Q: What surface does this minibinder cover on its target, an antitoxin VbhA domain-containing protein from Rhizobium?

Target: MSIEGRRAIIARAFNRAKEVGLPLEGSAEFESWLEEWAKGDIDIPILRRRYVELLRARDIAWRNRHVLVE

Starting binder: MSPLLRSFAMISLLMKAIAEEYRRGGGRAPFLPTSYEEFLEDLRERIREFLREVKETGSEEELKIAEALIEKLVREVFFGEQ

Co-folded model of the target and the binder:
């Protein structure tokens, strides 16, 4: 149904990323958000905002582990 | 690569795949929430928002990368190039 069509779109985007050498996001969080988009629960702007925040949180956590000097 | 650049690069591939779906269906994609025209307008808004964010928080080098990502997306979606 409509979810399956959107899942096919996601699969095509990931295949293209692999072909061009873009590092794929493999986290459970991002995959969950893609499924929410497939179900119609979120839109692309929400998906992007969540992904930016995930990546920013990783940067902060990495810096705290490496004792950043501010 | 910054979170803004990485996120937009990944999301751009999804948006390109969506545009491709509309084109395969002759401008129609019943599985998607908008018309093709609405999708294209939304895409323009996403590009403007991304560029504004990079100009506010990024370096000159990051802006160059952002413009290259935008150029590829625009070529593929609006002009049908690969």
């Amino acid at each position: 149904m409509s979810i399956e069509g959107r899942r096919a779109i996601i699969a095509r985007a990931f295949n293209r990323a692999k072909e061009v050498g873009l590092p794929l996001e493999g986290s459970a969080e991002f995959e969950s958000w893609l499924e929410e988009w497939a179900k119609g629960d979120i839109d692309i702007p929400i998906l992007r905002r969540r992904y930016v925040e995930l990546l920013r949180a990783r940067d902060i956590a990495w810096r705290n582990r490496h004792v950043l000097v501010e | 690569m910054s979170p803004l650049l990485r996120s937009f690069a990944m999301i751009s591939l999804l948006m390109k795949a969506i545009a491709e779906e509309y084109r395969r269906g002759g401008g129609r994609a019943p599985f998607l929430p908008t018309s093709y025209e609405e999708f294209l307008e939304d895409l323009r808004e996403r590009i403007r928002e991304f560029l504004r964010e990079v100009k506010e928080t990024g370096s000159e080098e990051e802006l160059k990368i952002a413009e290259a990502l935008i150029e590829k997306l625009v070529r593929e979606v609006f002009f049908g190039e690969q």

A: It covers a largely nonpolar stretch of the target's helices, bordered by arginines, mostly using its own first helix. The structures and outcomes here are computed predictions, with no binding measurements behind them. Each candidate mutates the template, meaning the best binder so far, and is compared with it.

Q: Binder A9, in the first helix, rests against target L22. How would A9M change engagement?

A: Predicted engagement is about the same, so the template stays. Methionine only grazes target L22, so its extra length apparently goes unused.

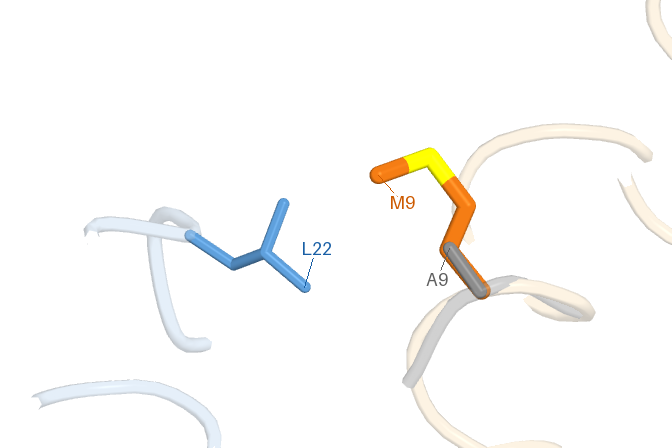
A9M beside target L22, with the old side chain gray, the new one orange and target residues blue. Only one of the repeated predictions is pictured each time, with dashes for its possible hydrogen bonds; a bond that most other predictions lack is treated as absent in the text.

Q: Binder R6 touches target L55 and sits near the like charge of target R58. Is R6Q worth it?

A: Not for binding; little change is expected, and it is not kept. Glutamine holds the L55 contact without the charge, suggesting that the repulsion costs little.

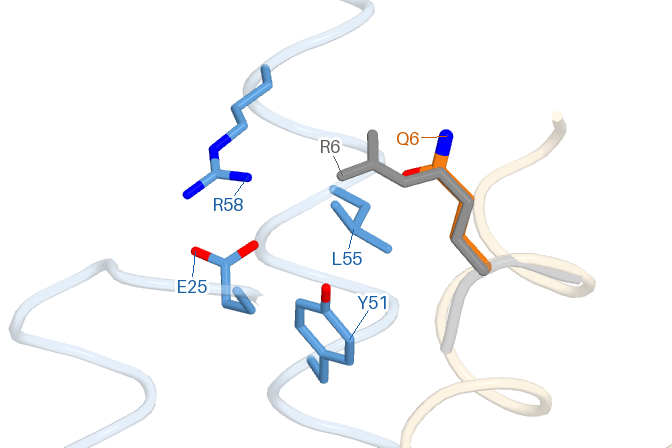
R6Q with target E25, Y51, L55 and R58.

Q: Binder L32, in a loop, lies against target I9 and W37. Does binding go down after L32F?

A: No, it is predicted to stay roughly level, and leucine remains. The ring keeps both contacts and adds target R6, but leucine may already cover what matters.

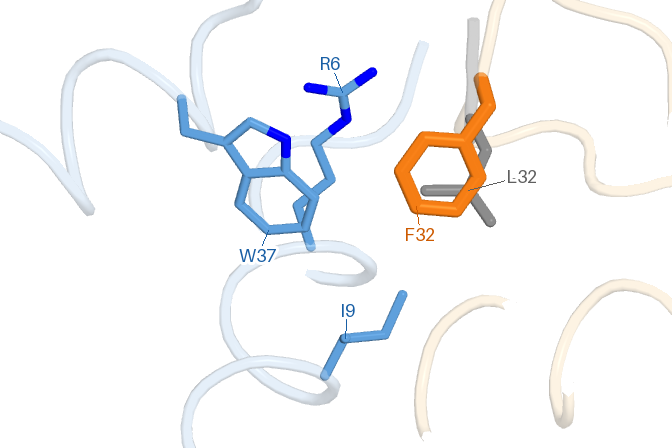
L32F with target R6, I9 and W37.

Q: Binder S7, in the first helix, meets target Y51 and V52. Would weaker binding be predicted for S7A?

A: No, better binding is predicted, and this candidate becomes the template. Alanine touches the same pair, while binder R6 gains a salt bridge to target D59. Alanine probably helps by favoring the helix and sparing a hydroxyl from burial on a nonpolar patch.

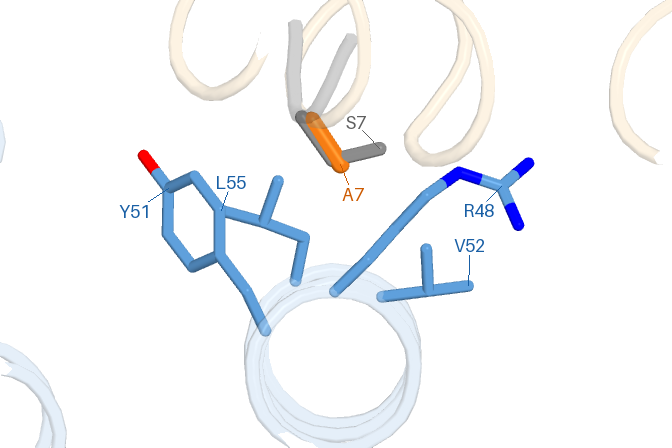
S7A with target R48, Y51, V52 and L55.

Q: Binder M10 nestles among target F14, L22, F30 and Y51. What happens to affinity with M10L?

A: Predicted affinity holds steady, and methionine stays. Leucine loses target F14 but retains the other three, which seems sufficient.

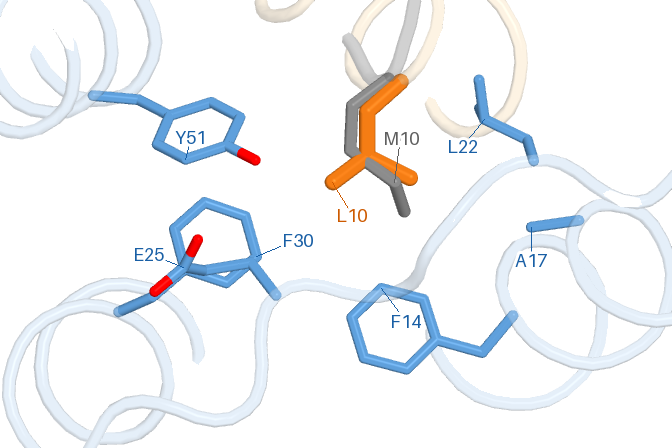
M10L with target F14, A17, L22, E25, F30 and Y51.

Q: Binder loop residue F31 touches target S2, G5, R6 and I9, with a backbone hydrogen bond to that arginine. Does F31L help or hurt?

A: It hurts predicted binding and is dropped. Leucine keeps only target G5, and the hydrogen bond disappears. The broad ring likely holds the loop against the target.

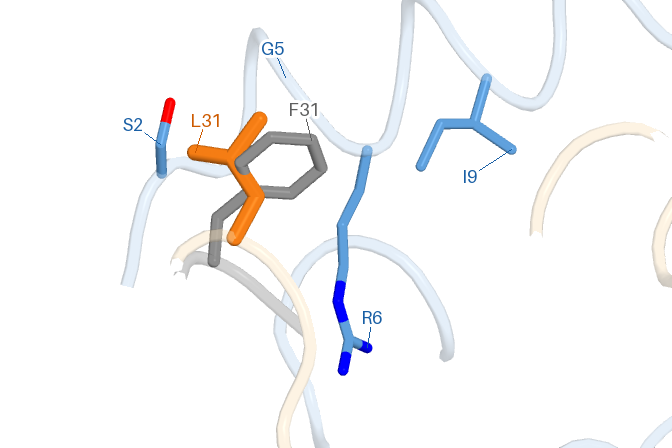
F31L with target S2, G5, R6 and I9.

Q: Binder A7 touches target Y51 and V52, and binder I11 touches target L47 and R48. How would A7E with I11F change engagement?

A: The pair weakens modelled engagement, so neither is kept. Glutamate adds a salt bridge to target R48, phenylalanine trades target L47 for I44, and binder L4 loses target V52. Crowding may outweigh the new bridge, though neither mutation can be blamed alone.

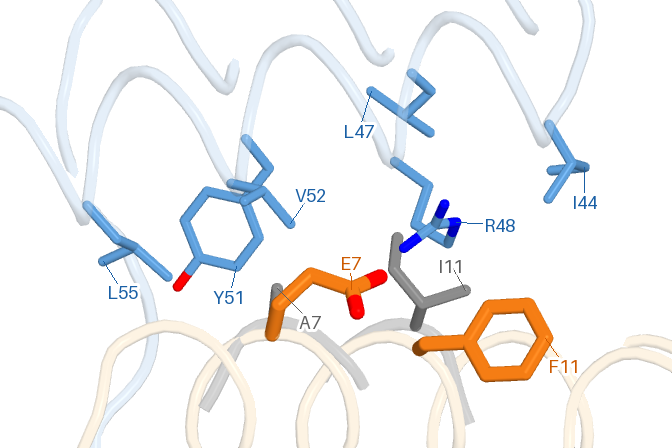
A7E and I11F with target I44, L47, R48, Y51, V52 and L55.

Q: What about A7W, at that same spot against target Y51 and V52? Worth it?

A: Probably not; binding is predicted to fall sharply, and alanine stays. No reliable bound arrangement emerges, so there are no contacts to read. Tryptophan is presumably too bulky to let the helix settle.

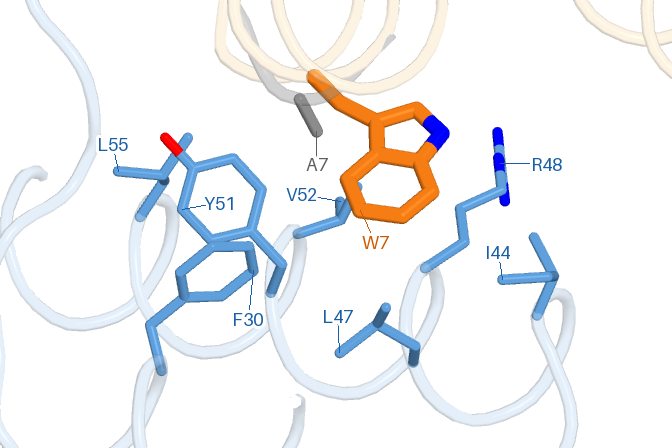
A7W with target F30, I44, L47, R48, Y51, V52 and L55.

Q: Binder A17, in the first helix, makes a backbone hydrogen bond to target R12. Does binding go down after A17L?

A: Yes, predicted binding goes down, and the template stands. Leucine contacts target R12 and A13, but binder M10 loses target F14 and binder L14 loses target I10. The larger side chain may wedge the helix away.

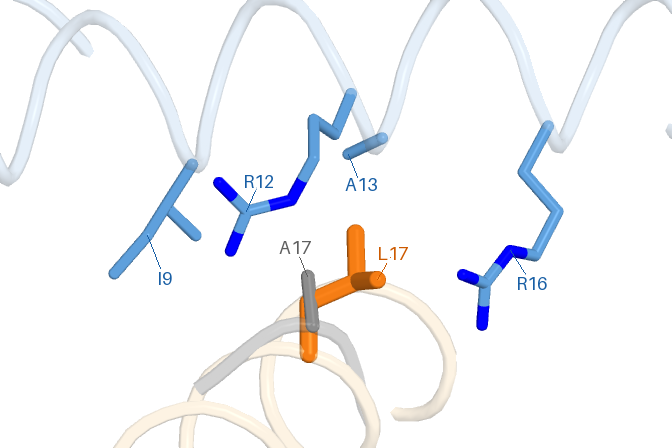
A17L with target I9, R12, A13 and R16.

Q: Binder E20 just brushes target R12, and binder L32 meets target I9 and W37. Would weaker binding be expected from E20R with L32Y?

A: No, comparable binding is expected, and neither carries forward. The new arginine lies against target R12 despite their like charges, tyrosine trades target I9 for R6, and binder E21 loses its salt bridge to target R12. Gains and losses may cancel.

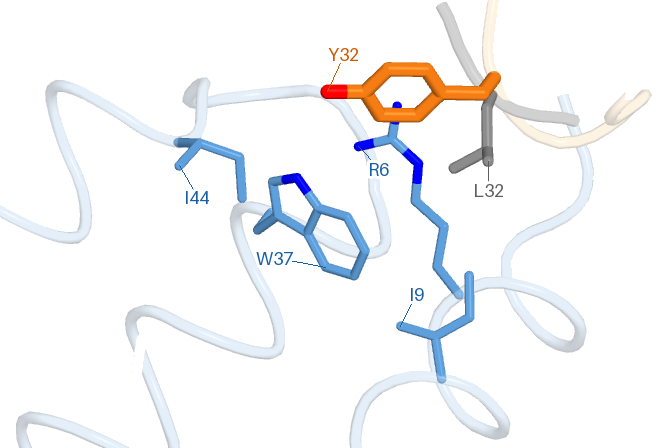
L32Y with target R6, I9, W37 and I44.

Q: Binder I18, in the first helix, sits against target I9 and W37. What happens to affinity with I18W?

A: Predicted affinity falls steeply, so isoleucine remains. The binder cannot be placed with confidence, plausibly because this site has no room for a double ring.

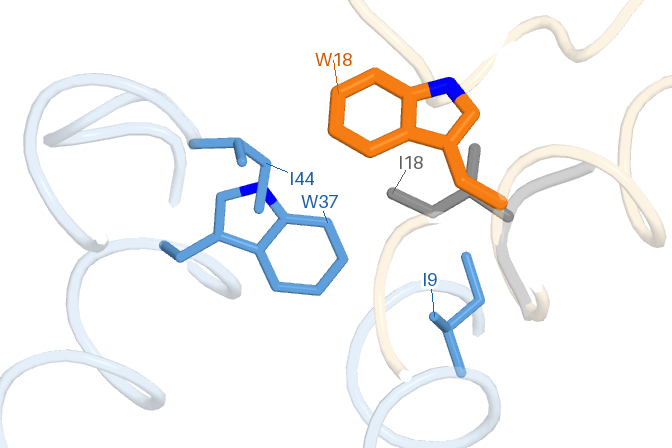
I18W with target I9, W37 and I44.

Q: Binder L13, on the same helix, touches target R16 and A17. Does L13I help or hurt?

A: Neither, by prediction, and it is not kept. Isoleucine touches target A13, A17 and L22, apparently exchanging one modest patch for another.

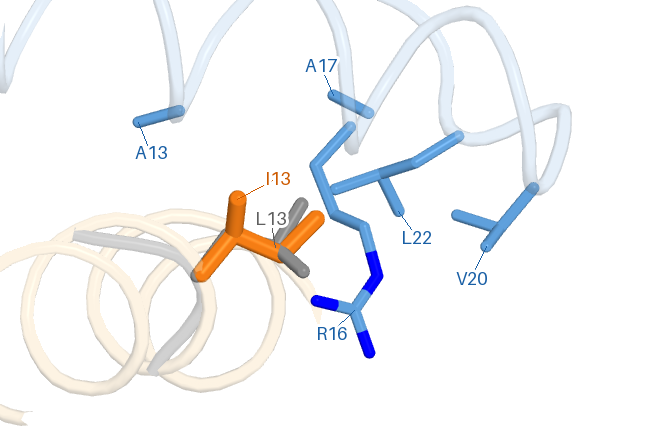
L13I with target A13, R16, A17, V20 and L22.

Q: Binder R46, in the second helix, leans on target P45. How would R46E change engagement?

A: It strengthens predicted engagement and joins the template. Glutamate keeps target P45 and adds packing and a salt bridge with target R48. A negative charge likely suits that neighborhood better than a positive one.

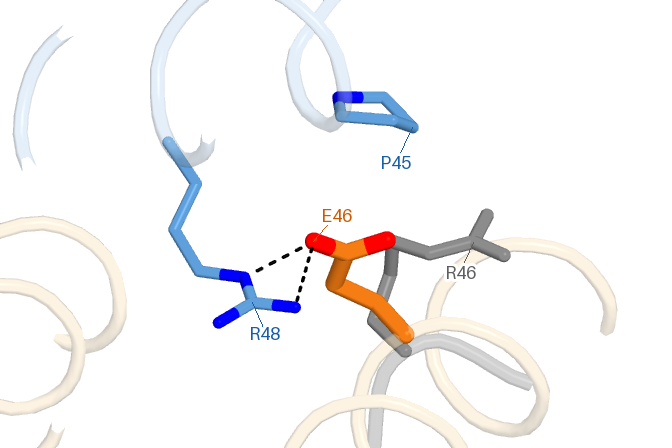
R46E with target P45 and R48.

Q: Binder L13 still touches target R16 and A17, while binder L69, in the third helix, has no consistent target contact. Is L13F with L69M worth it?

A: Probably, yes. A gain in binding is predicted, and both enter the template. Phenylalanine spreads across target A13, R16, A17, V20 and L22, while methionine stays clear of the interface. The ring's wider coverage is a plausible reason, but no candidate separates the two mutations.

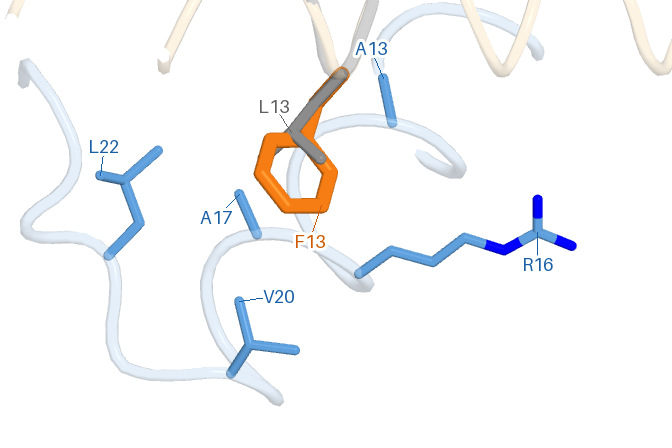
L13F with target A13, R16, A17, V20 and L22.

Q: Binder E21, in the first helix, touches target I9 and forms a salt bridge with target R12. Binder F50, in the second, grazes target R48. Does binding go down after E21D with F50Y?

A: Yes, predicted binding drops a long way, and both are discarded. Aspartate keeps the contact and the bridge, and tyrosine still only grazes target R48. Some contacts shift elsewhere, but they do not explain so large a loss.

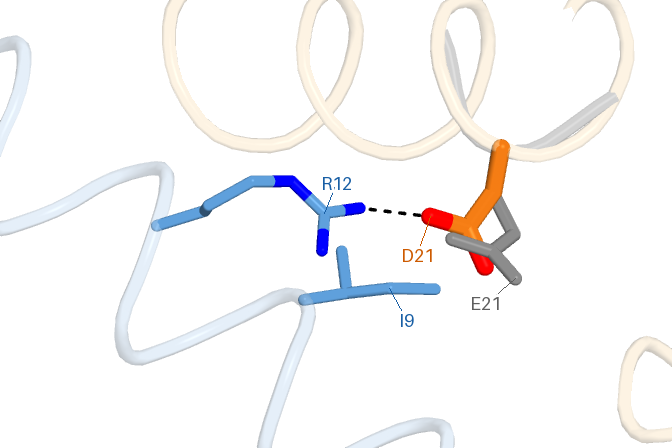
E21D, from the candidate with F50Y, beside target I9 and R12.

Q: Would weaker binding be predicted for E21D with Q82S? Binder E21 has those same partners, and Q82, at the binder's tail, has no lasting target contact.

A: Yes, weaker binding is predicted, so the template holds. Aspartate again keeps its partners, serine finds none, and binder I11 loses target F30. Two losses sharing E21D cast suspicion on the shorter side chain, although it never appears alone.

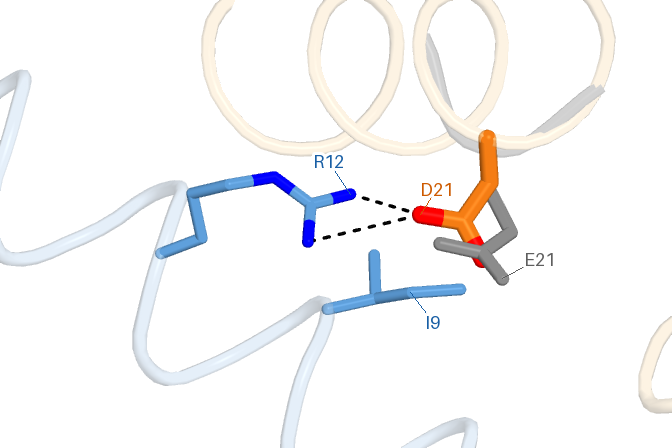
E21D, from the candidate with Q82S, beside target I9 and R12.

Q: Binder A7 still sits on target Y51 and V52. What happens to affinity with A7M?

A: Computed affinity falls heavily, and alanine stays. Methionine keeps both neighbors and reaches target R48, but binder I11 loses target F30 and binder L14 loses target A13. Even a flexible nonpolar side chain seems too large here.

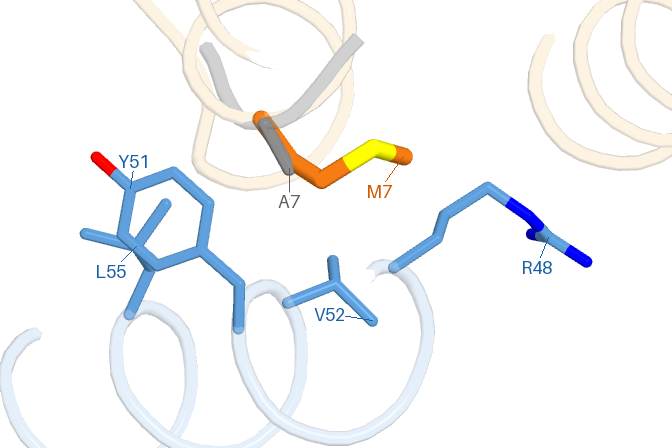
A7M with target R48, Y51, V52 and L55.

Q: Which design comes out best overall?

A: The one carrying S7A, L13F, R46E and L69M. It is predicted to bind far better than the starting binder, with a confidently modelled interface.

Final binder: MSPLLRAFAMISFLMKAIAEEYRRGGGRAPFLPTSYEEFLEDLREEIREFLREVKETGSEEELKIAEAMIEKLVREVFFGEQ

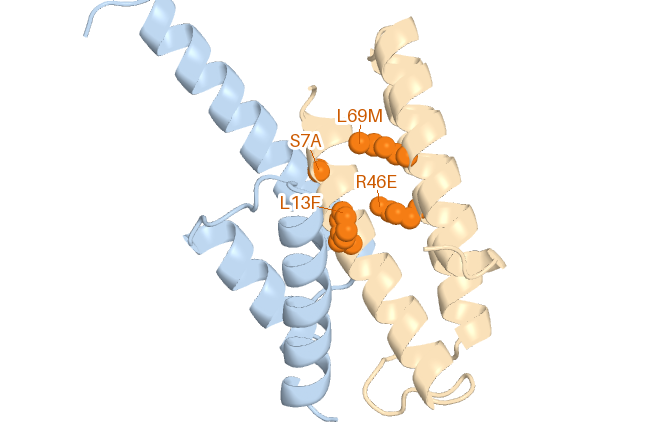
The final complex, with the target pale blue, the binder pale orange and the side chains changed from the start as orange spheres.

Q: What does this target want from a binder?

A: The predictions favor a close-fitting first helix, with binder M10, I11, L14 and I18 forming a nonpolar face. Binder positions 7 and 17 do best with alanine, while position 13 accommodates a broad ring, whose gain comes paired with L69M. In the binder's loop, position 31 favors phenylalanine over leucine, and position 32 accepts either. At the edges, binder E46 and E53 pair with target R48, and binder E20 and E21 with target R12.

The predictions argue against extra bulk at binder positions 7, 17 and 18, against losing the ring at 31 and, less certainly, against shortening binder E21. An added contact appears to be worth little if it unsettles the rest of the helix.